Designing a minibinder against a DUF7684 family protein

The target was a DUF7684 family protein from Rhodobacterales, possibly a single domain of it.

Target sequence: MTKFKCLILIEREVGGDYRNEVSKTLVKAGCLYSLAWGTDCSAWDDSVDWAFLELYDFGDYPEDKFVMTTWHDEETLEETIEFAKHCTEYSDVTLDDIIVLDFAGQERGELIEQLYSAT

Starting binder sequence: QRKIKIFILGDGELLKLAFKLIGSYSGFDVEEIIEVVEQIVAIKLTKEERRKYRKEIKKFKILVLRLIAYNGDSEQTERLLDFYEELRRK

A model of the two together, with the target as the first chain:
């Protein structure tokens, strides 16, 4: 199972049920660090925490499966991407793999790739 | 009865011990957890210290969410979540 981090960018509203299902999918797939930026990003932070707990039936979990989360409501997109690239160390493992979930009103994948490459 | 005492031993080593003791949920009741966390909040961690202990602070939130899932919401768990928000704040 691939270990990865997820950067969640929220500029369009999504429903709570959809957010919860995405969060469950992420933790089941091997996400160990999620970063949320944008509108109501603390709700995404909470949803990932609950999805992690649900994965282990609200009981004990393996230390190497703990899911770290941060949310960034007072930072720019560039600052959040910089944090995602350089400030997300996970125990003694380097998380180099990243998935970006971008809930934007317009396509901006090239901008995100450029910002990530430049930091 | 077990009581957790927090005192300063220099460069924050007591703080690391306090976070580790909180993480050992099976050894403490909720009131003991509240007493320890109150003392940690009273230290008024700097921004750098909050970053240094980011994982421990998150594990504290996870502990509180487990308590809510097993026992339901309560005045005590609301106090614990308020402490988490204080510890997380920049």

Nothing was tested at the bench, so every structure and every effect on binding is a model's prediction.

The first mutant changed the binder from F to V at position 19, K to M at 55, K to N at 58 and R to K at 88. The modelled interface improved. On helix 3, M55 gave up the lysine's salt bridge to target E63 and settled against M68 and Y90, neighbours that suit a nonpolar chain. N58 surrendered salt bridges to target D45 and D49 but hydrogen bonded to the backbone of T69. On helix 4, K88 stayed against target W71 and also reached S42 and D46. Position 19 lay off the interface. No single replacement could take the credit, but together they became the working design.

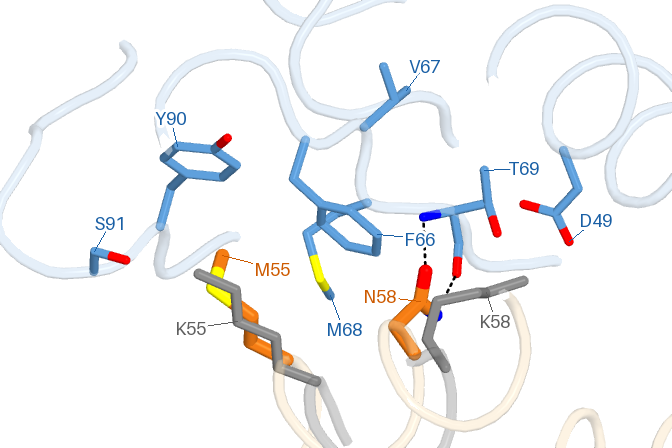
K to N at position 58 and K to M at 55 near target M68, T69 and Y90, with old side chains gray, new ones orange and target residues blue. In every panel, a dashed line is a polar contact in that particular model; some don't hold up in repeat predictions, and the text doesn't count them.

Next came K to N at position 61, L to N at 65, R to L at 66 and Y to V at 84. The predicted loss was large, and the model could not place the binder reliably. Binder K61, R66 and Y84 had engaged the target's aspartates, while L65 had covered its W50 and L53. Removing charge pairing and nonpolar cover together was probably too much.

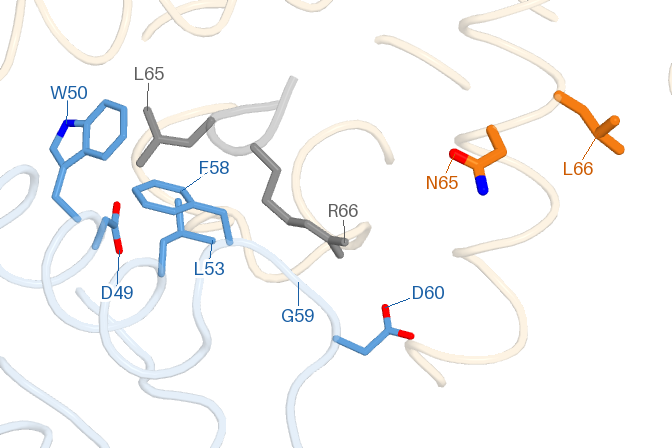
R to L at position 66 and L to N at 65, overlaid on the earlier pose near target W50, L53 and D60.

With L to E at position 65, Y to F at 70, Y to N at 84 and R to Y at 89, the modelled interface deteriorated severely, leaving no trustworthy arrangement. A glutamate at 65 would put negative charge beside target D49 and against a greasy patch. The hydrogen bonds from the binder's tyrosines to target F58, D46 and D49 may also have been missed.

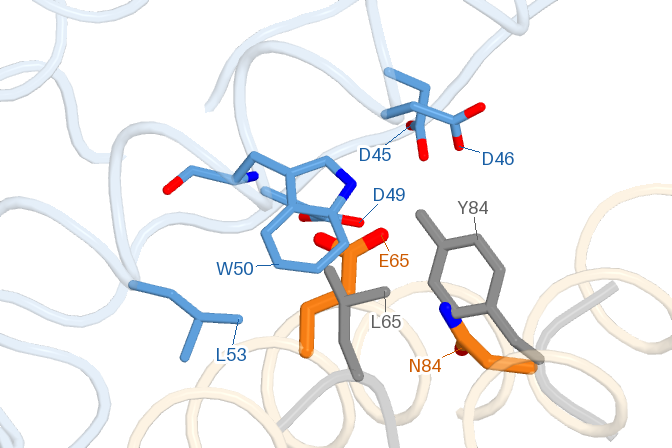
L to E at position 65 and Y to N at 84, overlaid on the earlier pose near target D46, D49 and W50.

Another mutant combined V to L at position 64, R to Q at 66 and A to Y at 69, for a predicted loss. Binder Q66 still touched target L53 and bonded to the backbone of G59, but lacked the arginine's salt bridge to D60. Binder Y69 met only target F58, where alanine had also met W50. Position 64 made no lasting contact.

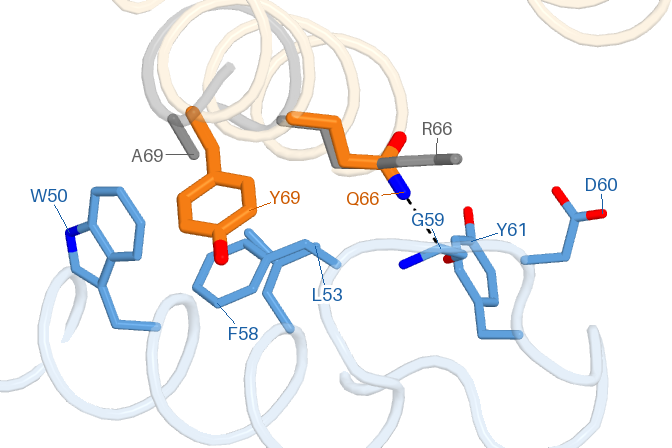
R to Q at position 66 and A to Y at 69 near target W50, F58 and D60.

Then G to K at position 23 accompanied R to Q at 66 and A to Y at 69. The modelled interface held about level, and the working design stayed. Positions 66 and 69 behaved as before, but K23, on the binder's helix 1, formed a salt bridge with target E63. That may have compensated, although the return to valine at 64 could also have mattered.

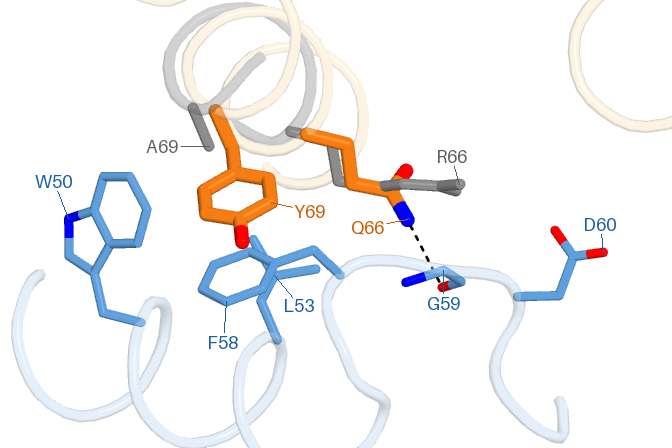
R to Q at position 66 and A to Y at 69 beside target L53, F58 and G59.

The replacements G to R at position 23, A to E at 69 and Y to L at 84 brought a large predicted loss. Binder R23 reached target E63, but E69 brought a charge to the aromatic F58 and lost W50. Binder L84, with no hydroxyl to donate a hydrogen bond, let go of target D46 and D49. Either change could plausibly have outweighed the new salt bridge.

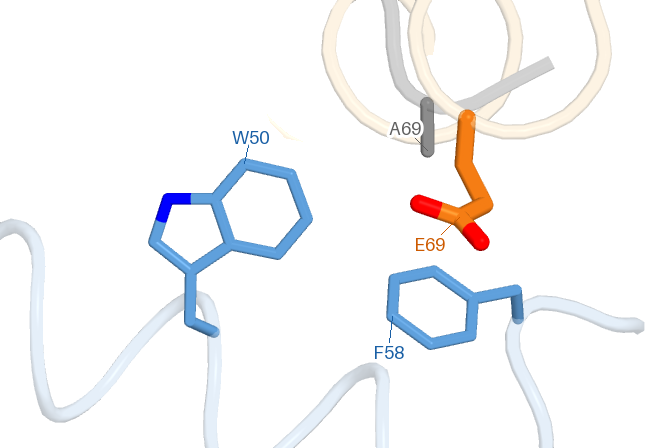
A to E at position 69 near target W50 and F58.

Under N to S at position 58, K to Q at 59 and Y to L at 70, the modelled interface deteriorated sharply. Binder S58 still bonded to target T69 but left F66, neutral Q59 lost the salt bridge to E63, and L70 touched F58 without bonding to its backbone. The binder shifted, and its R51 came away from target H86, C87 and E89, suggesting that these polar contacts helped hold the helix in register.

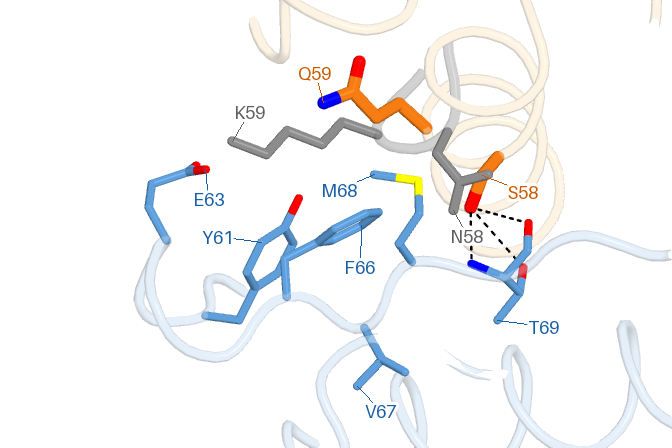
N to S at position 58 and K to Q at 59 near target E63, F66 and T69.

The next mutant carried G to K at position 23, E to D at 32 and A to Y at 69. Here there was a predicted gain, and all three passed into the working design. Binder Y69 lay against both W50 and F58 of the target, as alanine had, but offered these aromatics a broad ring. Neither K23 nor D32 held a steady contact. The ring was an attractive explanation, though it was never tested alone, and this time it came with R66 intact.

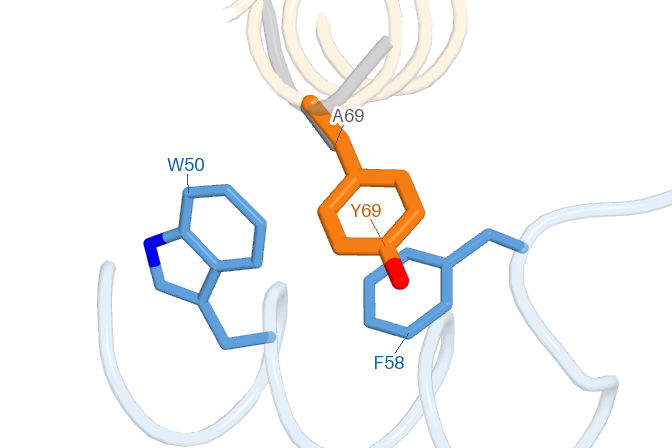
A to Y at position 69 beside target W50 and F58.

From there, D to N at position 11, L to M at 15 and R to Q at 66 made the modelled interface deteriorate. The first two sat away from the target. Binder Q66 again gave up target D60, along with the arginine's hold on F58, which may have contributed.

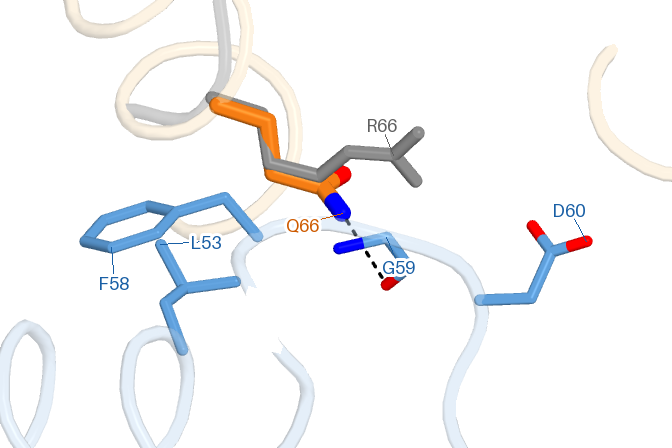
R to Q at position 66 near target F58, G59 and D60.

A large predicted loss followed K to M at position 59, R to H at 66, Y to T at 70 and R to F at 89, with no dependable placement of the binder. The old residues had paired with target E63 and D60, bonded to F58 and leaned on W71. Stripping so much positive charge probably suited this acidic surface poorly.

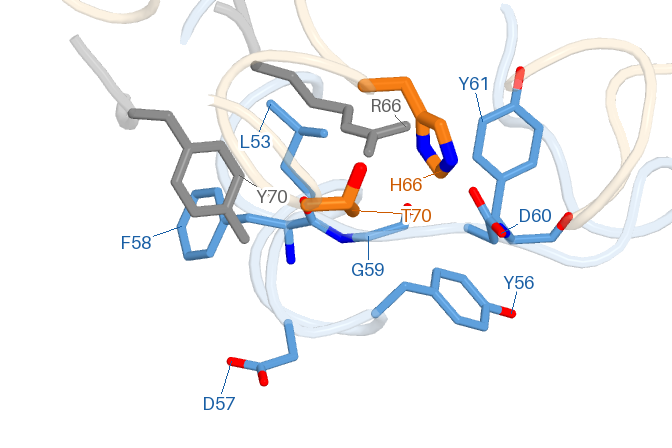
R to H at position 66 and Y to T at 70, overlaid on the earlier pose near target F58 and D60.

Then came M to Y at position 55, L to Y at 65, Y to F at 69 and Y to N at 70. The modelled interface deteriorated badly. Binder Y65 kept the leucine's neighbours and added a hydrogen bond to target D46, but Y55 left target Y90, F69 left W50, and N70 kept only its bond to the F58 backbone. The binder moved and its R51 lost its partners, perhaps pushed by the bulkier rings at 55 and 65.

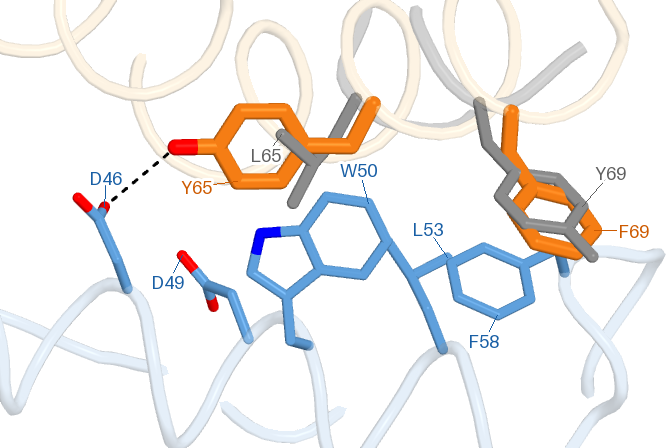
L to Y at position 65 and Y to F at 69 near target D46, W50 and F58.

For F to N at position 7, F to Y at 28 and R to Q at 66, there was no clear predicted gain or loss, and the working design stood. The first two were loop residues off the interface. Binder Q66 once more lacked the bridge to target D60, while Y70 picked up the backbone of D57. So that salt bridge appeared dispensable in some settings, and the contacts did not fully explain why glutamine fared unevenly.

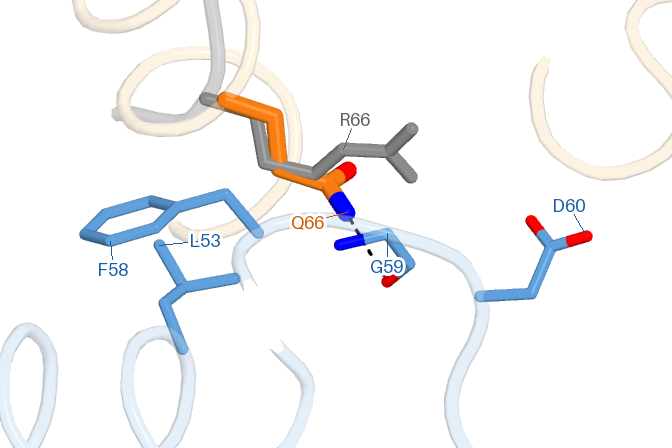
R to Q at position 66 beside target L53, G59 and D60.

Replacing R to Y at position 54, K to F at 59, I to Y at 62 and Y to I at 69 gave a heavy predicted loss and left the binder's position uncertain. Binder I62 had nestled among target D49, F52, L53 and F66, where tyrosine may have been too large. The salt bridges to target E89 and E63 were also removed, as was the ring over W50 and F58.

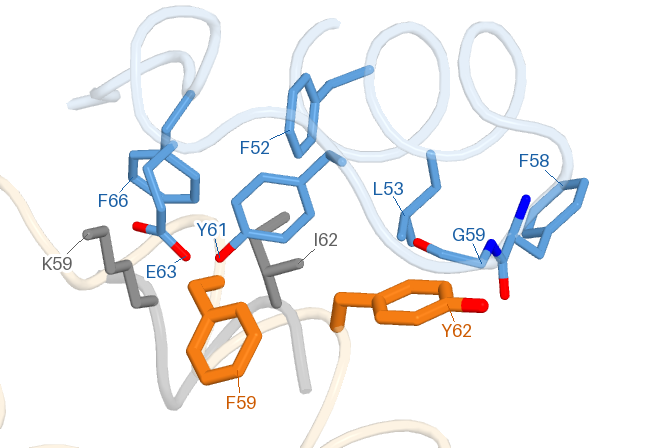
I to Y at position 62 and K to F at 59, overlaid on the earlier pose near target F52, E63 and F66.

The modelled interface deteriorated greatly with K to R at position 61, I to Y at 62 and R to Y at 66, and no convincing complex emerged. Arginine preserved the charge facing target D45 and D49, so suspicion fell more on crowding at 62, compounded by the loss of the binder's link to D60.

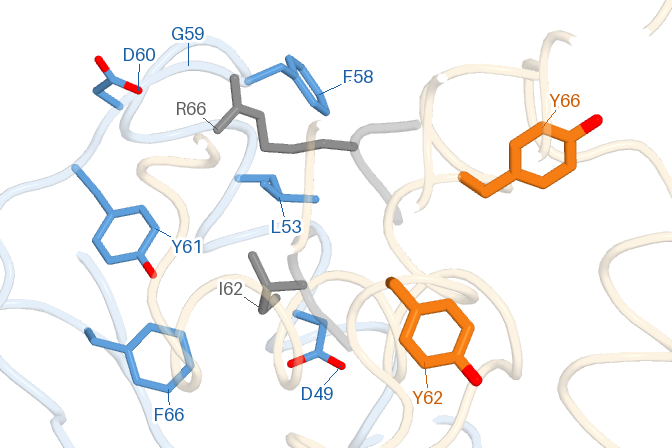
R to Y at position 66 and I to Y at 62, overlaid on the earlier pose near target L53, D60 and F66.

Another mutant had R to Q at position 51, K to S at 61 and L to W at 65. The predicted loss was severe, with the binder again not reliably placed. Neutral residues could not replace the salt bridges to target E89, D45 and D49, and tryptophan may have overfilled the space beside target W50 and L53.

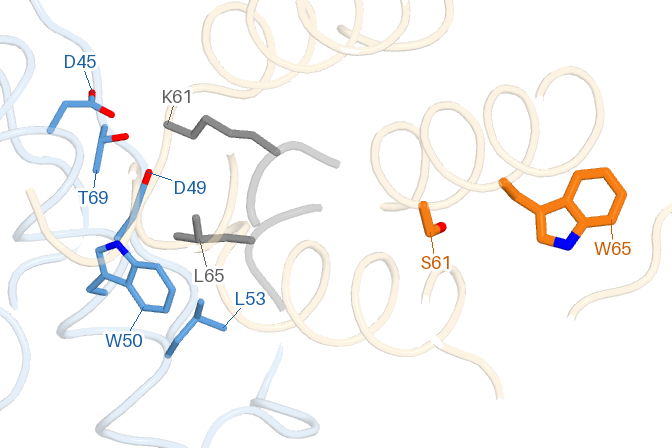
L to W at position 65 and K to S at 61, overlaid on the earlier pose near target D45, D49 and W50.

After K to Q at position 59, I to F at 62 and Y to M at 84, the modelled interface deteriorated steeply. Binder F62 kept the isoleucine's neighbours and added target Y61, but Q59 and M84 lost steady contact altogether. The binder slid and its R51 disengaged, so touching more of the target at one spot did not mean a better predicted fit overall.

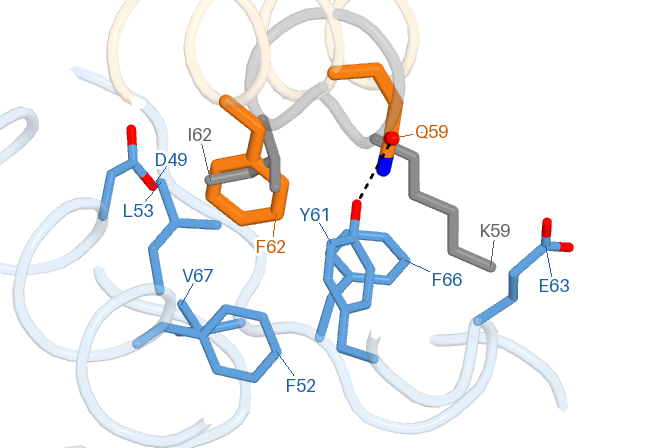
I to F at position 62 and K to Q at 59 near target F52, Y61 and E63.

The combination of L to V at position 65, R to L at 66, Y to F at 69 and K to E at 88 produced a large predicted loss and no credible docking. Binder K88 had tied helix 4 to target S42, D46 and W71, and a glutamate would be expected to repel D46. Valine probably covered target W50 and L53 less well, while leucine could not pair with D60.

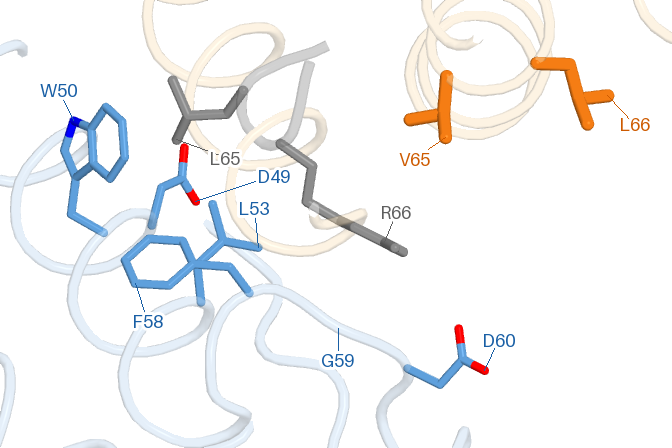
R to L at position 66 and L to V at 65, overlaid on the earlier pose near target W50, L53 and D60.

The best design overall was therefore the working design, predicted to be far better than the start and to form a confidently modelled interface. It carried F to V at position 19, G to K at 23, E to D at 32, K to M at 55, K to N at 58, A to Y at 69 and R to K at 88.

Final binder sequence: QRKIKIFILGDGELLKLAVKLIKSYSGFDVEDIIEVVEQIVAIKLTKEERRKYRMEINKFKILVLRLIYYNGDSEQTERLLDFYEELKRK

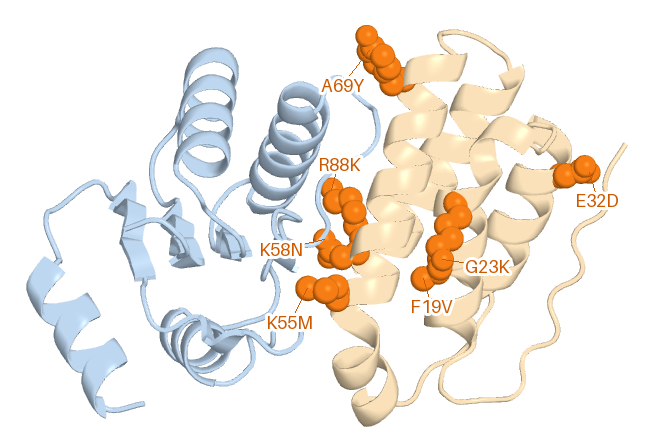
The whole final complex, with the target pale blue, the binder pale orange and side chains that differ from the start as orange spheres.

What did this target want? Because replacements always came in groups, the lessons for single positions remained inferences. The predictions favored a binder whose helix 3 laid medium-sized aliphatic side chains, I62 and L65, on the target's W50, F52, L53 and F66. Around these they favored M55 against target M68 and Y90, a neutral N58 at the backbone of T69, and tyrosines at 69 and 70 by F58. They also favored a positive rim, with binder R51 and R54 facing target E89, K59 facing E63, K61 facing D45 and D49, and R66 facing D60, though glutamine at 66 was sometimes tolerated. On helix 4, they favored Y84 bonding to target D46 and D49, and K88 reaching S42, D46 and W71.

The things to avoid, by these predictions, were aromatic bulk at binder positions 62 and 65, polar or smaller residues at 65, acids at 65, 69 or 88, loss of the tyrosines at 70 and 84, and removal of the positive charges at 59 and 61.